Side-chain swaps in a minibinder against ribosomal RNA small subunit methyltransferase E

The target was ribosomal RNA small subunit methyltransferase E from Betaproteobacteria. Its site combined helix, strand and loop residues, presenting nonpolar side chains, positive charges and exposed backbone.

Target sequence: MSHFYLPGNWQESQLIAPESLKHHLRVRRVHAGESIAVFNGAGMVASAGIDPASTEKKLLLNLSNIREDLSREASYPITLIQGLAANEKMDWVIEKAVELGVGTIIPVQAQRSVLRVNVQQDEKKAQKKIDHWQQIIIAACEQCDRTILPTLEAPQTLNQFLASFDVASSGQLPIVLSPLGQLKLVSILKRAPGQGVAIMIGPEGGFDDLELHNIEQKGWLSANMGNRILRTETAGISAISAVHAIWGGF

Starting binder, 70 residues: GEAERRELLGSLQLLHEVAIAAFRDGDEEQLDSARDVHRKRKAAYDNRPYSDAKRLGARVLARLDALARQ

Modelled complex:
């Protein structure tokens, strides 16, 4: 069942629909007198009806039954640090990670990334990618009935990420997945306290040896997911599924 | 700081639990891997002032080495 994103803190019960929502309603052929489900991206949901005073320029929505609904959200934070992959793979990974309950997505440019974008080198190009991926996040939340939009960080280099991300302060289990990982992911998850996880995935070519060394020096546990080599777009969502299977998020 | 110290202690305890499970299951490769990861983790923090974490790390490594010899 779909519900529509309507940003705002909803302090007033009548809102002007943003242009993107107007377009969605027109495409879906929603008419005056009908009611739609909306969410604000911060955990609030409501019913919205089209006010008869609406004009072509201003679509007025009357909110009712405003309430919090976190029933689709994971009970522990999940952070996905995704090595930049090809455009199509990034889109797919983001969409599916949202569906699986990811809370934060951090794109990182690694040595072997084919897609090379970071905010320091080209802010305009990075902003275009952020805008595109943000729309995928919104649409995925509309599809899977999540009420909190995951946080999307701007793309940065792996080195910048490692310098800024404080493993100790995050409270999340820090795991980097690699076919060369010495520990079985499942073995780690079964013994961990189940309070949150940060999962780092390399690009199509993986992390090189120096990168893995630097990641491990920052406190990340290198883990494998069995005997087969997984594609980058497969690895992250498989790891999130394993977390849910063991920590009870299904 | 205190957050880093707690993370280190928790990480060492987690590695110990993984190794014990590997020993119980007869998974010698996983036990050896857990020992190696423990040494790398300890080396990354050797210059920290956390004496209780260093003492725990030393005891855990000695225990894992003893298990590996069995």
């Amino acid at each position: 069942m779909s519900h529509f994103y309507l940003p705002g803190n909803w302090q007033e019960s009548q809102l002007i629909a943003p242009e993107s929502l107007k377009h969605h309603l027109r495409v879906r052929r929603v008419h005056a007198g009908e009611s739609i489900a909306v969410f604000n991206g911060a955990g609030m949901v409501a019913s919205a009806g089209i006010d008869p005073a609406s004009t072509e320029k201003k679509l007025l929505l009357n909110l009712s039954n405003i309430r919090e609904d976190l029933s689709r959200e994971a009970s522990y934070p999940i952070t996905l640090i995704q090595g930049l992959a090809a455009n199509e793979k990034m889109d797919w990974v983001i969409e599916k990670a949202v569906e699986l309950g990811v809370g934060t997505i951090i794109p990182v440019q690694a040595q072997r990334s084919v897609l090379r974008v970071n905010v320091q080198q080209d802010e305009k190009k990075a902003q275009k990618k952020i805008d595109h991926w943000q729309q995928i996040i919104i649409a995925a939340c509309e599809q899977c009935d999540r009420t909190i939009l995951p946080t999307l960080e701007a793309p940065q280099t792996l080195n910048q990420f490692l310098a800024s991300f404080d493993v100790a302060s995050s409270g999340q289990l820090p795991i980097v997945l690699s076919p060369l990982g010495q520990l079985k992911l499942v073995s780690i998850l079964k013994r961990a306290p189940g309070q949150g996880v940060a999962i780092m995935i390399g690009p199509e070519g993986g992390f090189d040896d120096l990168e893995l060394h630097n990641i491990e020096q920052k406190g990340w546990l290198s883990a494998n997911m069995g005997n087969r080599i997984l594609r980058t777009e497969t690895a992250g969502i498989s790891a999130i599924s394993a977390v849910h299977a063991i920590w009870g998020g299904f | 700081g205190e957050a880093e110290r707690r993370e280190l202690l928790g990480s060492l305890q987690l590695l110990h639990e993984v190794a014990i499970a590997a020993f119980r299951d007869g998974d010698e490769e996983q036990l050896d891997s857990a020992r190696d990861v423990h040494r790398k983790r300890k080396a990354a923090y050797d210059n920290r002032p956390y004496s209780d974490a260093k003492r725990l790390g030393a005891r855990v490594l000695a225990r894992l080495d003893a298990l590996a010899r069995q």

Binder helix 1 lay against target Val167, Ala168, Ser187 and Arg191, while helix 2 and the preceding loop faced target Gln182, Leu183, Lys184 and Gly219. Every structure was predicted and every binding outcome inferred from those predictions, with nothing measured. Each design was made from, and compared with, the best so far, called the baseline.

1. D36N, in binder helix 2, left predicted binding about the same and was not kept. Asp36 had hydrogen-bonded to target Gln182, which Asn36 only grazed. Binder Val37 and Lys40 also lost contact with Gln182, but Lys40 gained a salt bridge to target Glu216, perhaps compensating.

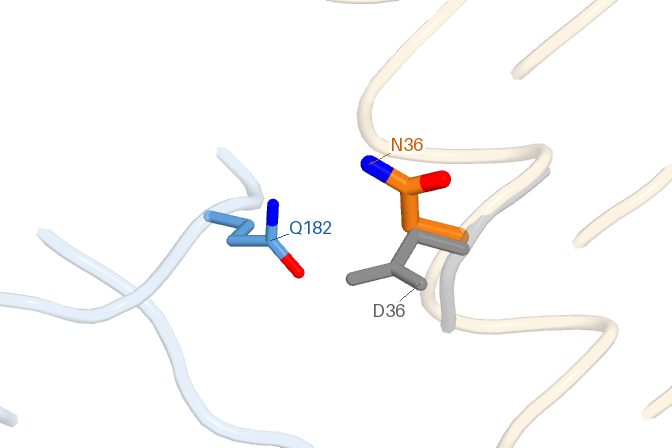
D36N beside target Gln182, with the old side chain gray, the new one orange and the target's residues blue. Throughout, dashed lines are the polar contacts of just the one model drawn; only those that persist from model to model count as bonds in the text.

2. E17D, in helix 1, was computed to be neutral, and the baseline stood. The shorter acid still rested against target Arg191, its charge still complementary.

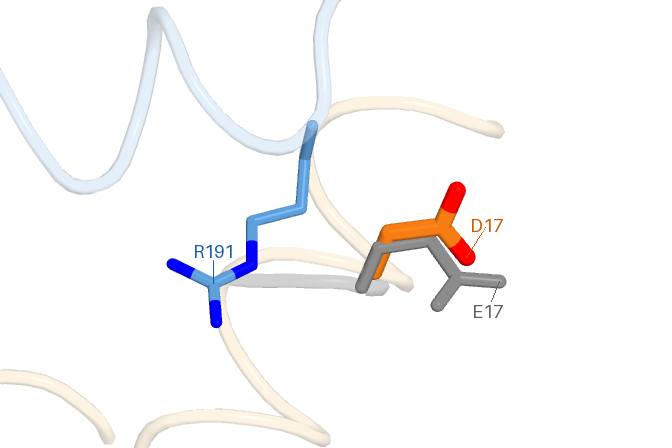
E17D beside target Arg191.

3. D27N, in the binder's loop, was predicted to diminish binding. Asp27 had formed a salt bridge with target Lys184, and the variant could not be placed reliably. Because asparagine is similar in shape but neutral, the charge probably mattered.

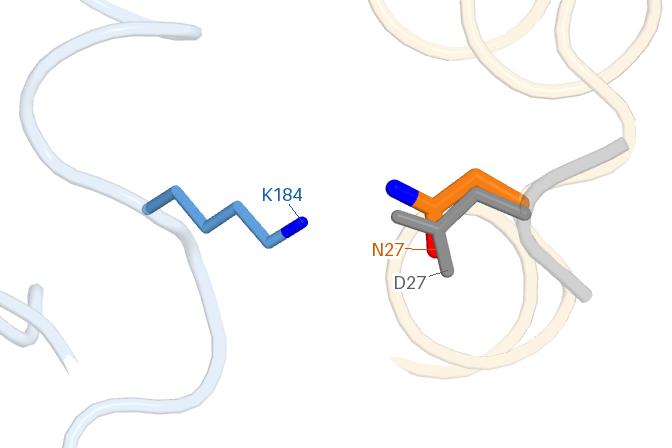
D27N laid onto the baseline's pose, with target Lys184.

4. S33V, in helix 2, underperformed in silico. Ser33 had nestled against target Gln182 and hydrogen-bonded to its backbone, whereas the variant's position was uncertain. Valine lacks the hydroxyl, and its branching may also have crowded the target loop.

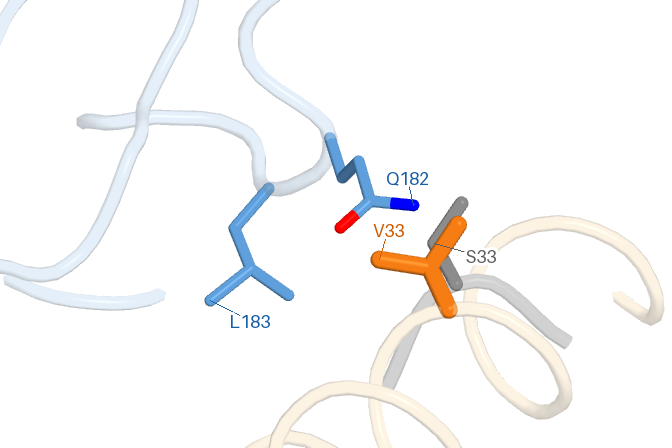
S33V with target Gln182 and Leu183.

5. A44M, in helix 2, came out ahead in the prediction and became the baseline. Ala44 had made no consistent contact, but Met44 reached target Gly219, and binder Ala3 met target Ala168. A long, flexible side chain plausibly covered surface that glycine leaves open.

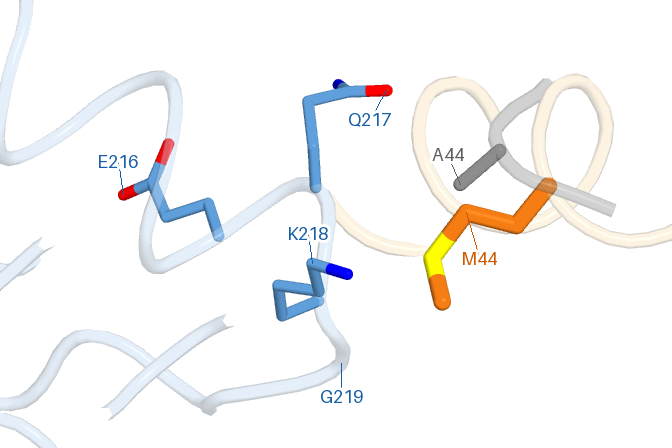
A44M with target Glu216, Gln217, Lys218 and Gly219.

6. R41V, in helix 2, was computed to be strongly unfavorable. Arg41 had lain against target Gly219 and hydrogen-bonded to its backbone. Valine has neither the reach nor a side-chain donor, which may explain why no dependable binding mode emerged.

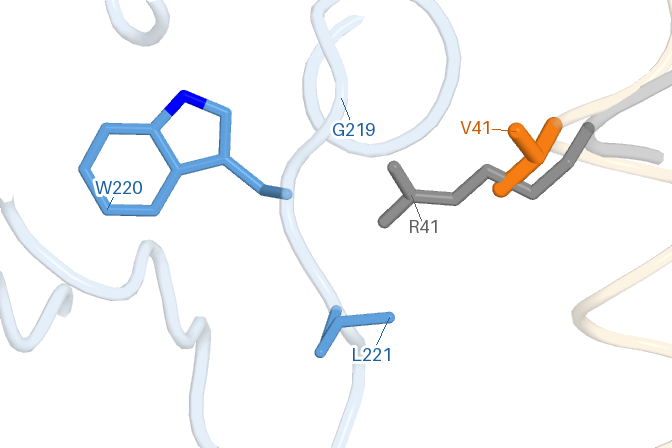
R41V laid onto the baseline's pose, with target Gly219, Trp220 and Leu221.

7. R41M came out far behind in the prediction, again without a reliable placement. Methionine retains much of arginine's length, so the two swaps together suggested that the hydrogen bond to target Gly219 mattered beyond reach alone.

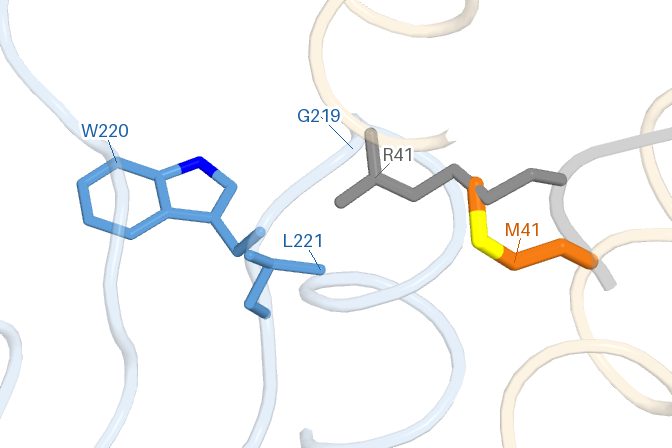
R41M with target Gly219, Trp220 and Leu221.

8. Q30V, in helix 2, was expected to hurt binding greatly. Gln30 had pressed against target Leu183 and Lys184, and in the starting design had also hydrogen-bonded to the latter's backbone. The variant's pose was uncertain, and valine was probably too short and nonpolar to substitute.

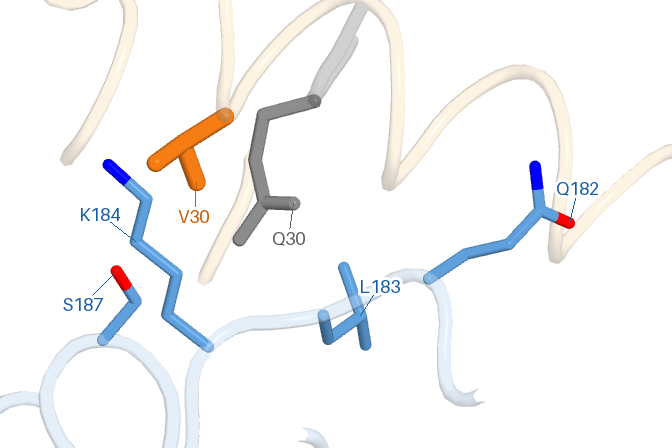
Q30V with target Gln182, Leu183, Lys184 and Ser187.

9. E7F, in helix 1, was predicted to boost binding greatly and was carried forward. Glu7 had contacted target Val167 and Ala168, and Phe7 kept both while adding Pro174 and Gly219, although binder Ala3 lost its contact. An aromatic ring likely suited this nonpolar patch better than a carboxylate, which is costly to remove from water.

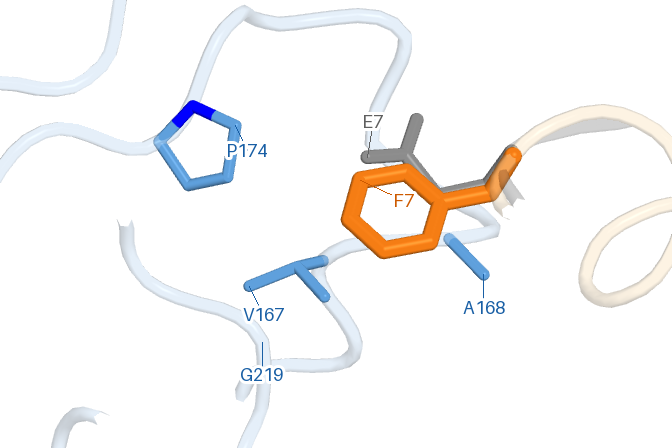
E7F with target Val167, Ala168, Pro174 and Gly219.

10. E4N/E17V, both in helix 1, underperformed by a wide margin in silico. Asn4, like Glu4, only brushed target Ala168, and Val17 stayed against target Arg191, so the contacts did not explain the drop. Losing an acid beside that arginine was a plausible cause, but neither swap was tested alone.

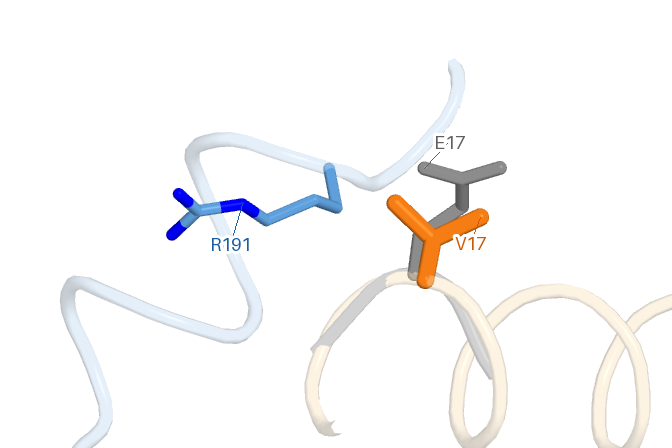
E17V beside target Arg191.

11. With N47R, in helix 2, the prediction was essentially unchanged, and the baseline remained. Asn47 had no regular partner, and Arg47 merely skimmed target Gln217, apparently too lightly to matter.

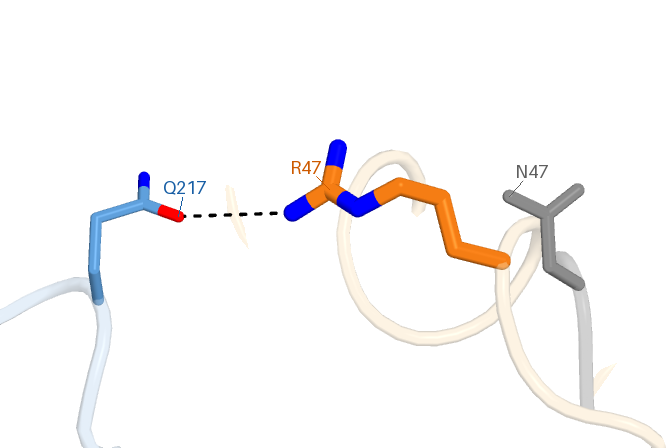
N47R near target Gln217.

12. E4L/D36Y was computed to be unfavorable. Leu4 sat more closely against target Ala168, as did binder Ala3, and Tyr36 leaned on target Gln182. However, the hydrogen bonds from binder Asp36 and Lys40 to Gln182 disappeared, along with a contact between binder Met44 and target Gln217. The added packing may not have repaid these losses, though the two swaps' effects could not be separated.

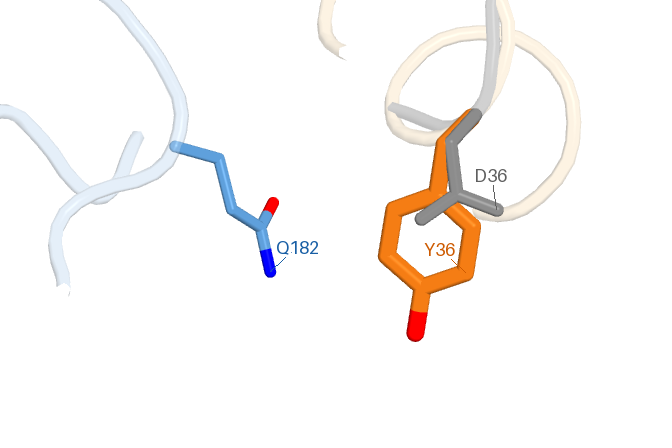
D36Y beside target Gln182.

13. E17D/R63E outperformed the baseline in silico and replaced it. Asp17 stayed against target Arg191, position 63 in helix 3 had no lasting target contact before or after, and binder Met44 lost touch with target Gln217. These contacts did not account for the gain. E17D alone had been neutral on an earlier baseline, hinting that R63E contributed, perhaps through overall charge, but it was never isolated.

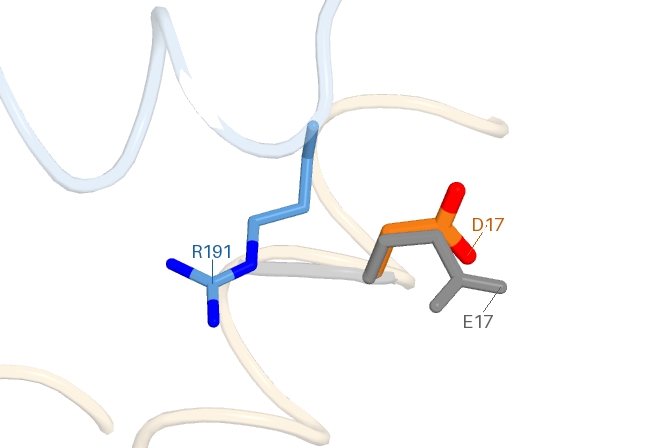
E17D beside target Arg191.

14. F7I was predicted to diminish binding sharply. Ile7 held on to target Val167 and Ala168 but missed Pro174 and Gly219. Binder Gln30 also lost its hydrogen bond to the backbone of target Lys184, and binder Met44 left Gly219. Nonpolar character alone seemed insufficient without the ring's reach and flat face.

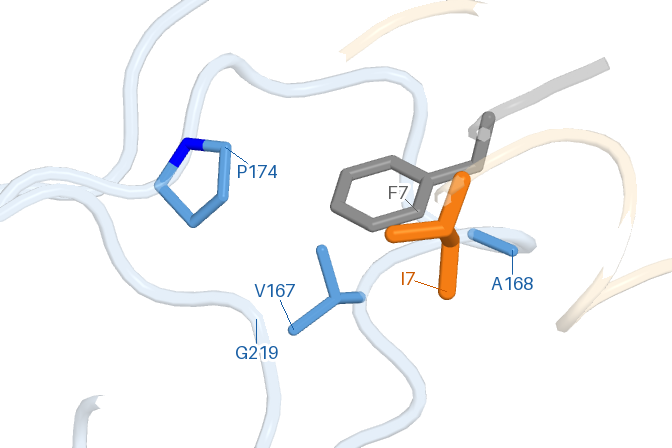
F7I with target Val167, Ala168, Pro174 and Gly219.

15. Y45A, in helix 2, was expected to help and joined the baseline. Neither tyrosine nor alanine steadily touched the target, leaving the gain unexplained by contacts. Alanine's preference for helices could have acted indirectly.

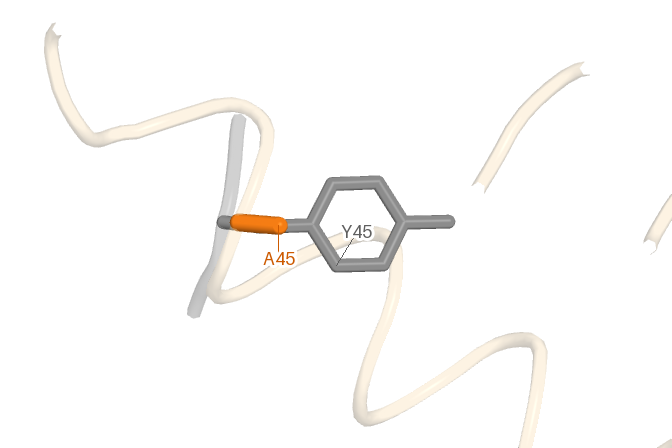
Y45A, with no target residue close enough to be drawn.

16. A3L, in helix 1, came out level in the prediction and was not adopted. In this baseline Ala3 again touched target Ala168, and Leu3 extended to Ser169 as well, without evident benefit.

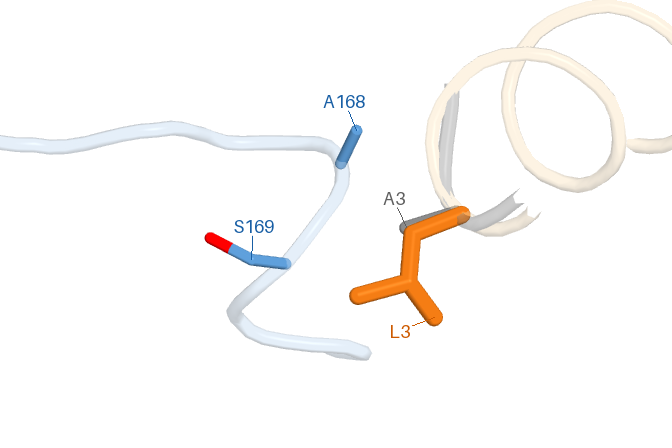
A3L with target Ala168 and Ser169.

17. A3N made no appreciable difference in silico, so alanine stayed. Asn3 reached target Ala168 and Ser169, as leucine had. The similar showing of small, nonpolar and polar residues suggested a tolerant position at the interface's edge.

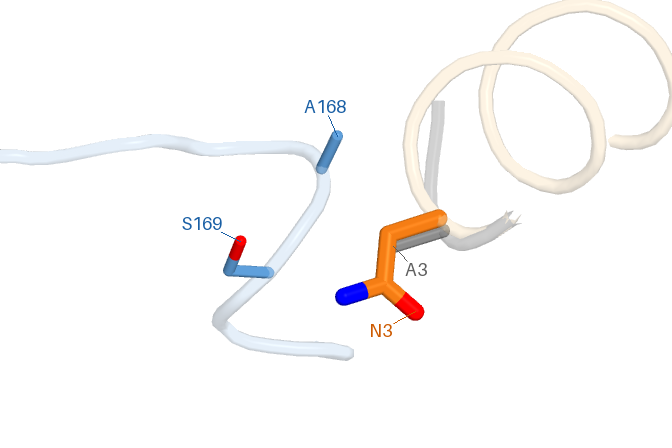
A3N with target Ala168 and Ser169.

The best overall was design 15, carrying E7F/E17D/A44M/Y45A/R63E. It came out far ahead of the start in the prediction, with a confidently modelled interface.

Final sequence: GEAERRFLLGSLQLLHDVAIAAFRDGDEEQLDSARDVHRKRKAMADNRPYSDAKRLGARVLAELDALARQ

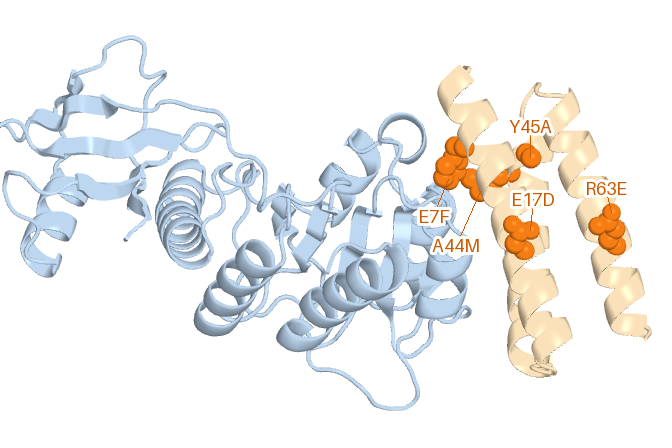
The whole final complex, with the target pale blue, the binder pale orange and the side chains that differ from the start as orange spheres.

The predictions favored a binder with an aromatic anchor and well-placed polar groups. At binder position 7, phenylalanine spanned target Val167, Ala168, Pro174 and Gly219 and was much preferred to glutamate or isoleucine. The favored polar residues were Asp27, for its charge opposite target Lys184, and Gln30, Ser33 and Arg41, which hydrogen-bonded to the target backbone at Lys184, Gln182 and Gly219, respectively. Either acid served at binder position 17 beside target Arg191, while binder Leu14, Val18 and Val37 supplied packing that was never varied.

Binder Met44 and Ala45 were also favored, as was Glu63 together with Asp17, although positions 44, 45 and 63 were not among the final interface contacts. Extra contact from positions 3 and 47 brought no predicted gain. The predictions argued against neutralizing Asp27 or replacing the backbone-binding side chains with nonpolar ones and, less certainly because the swaps came in pairs, against valine at position 17 or tyrosine at position 36.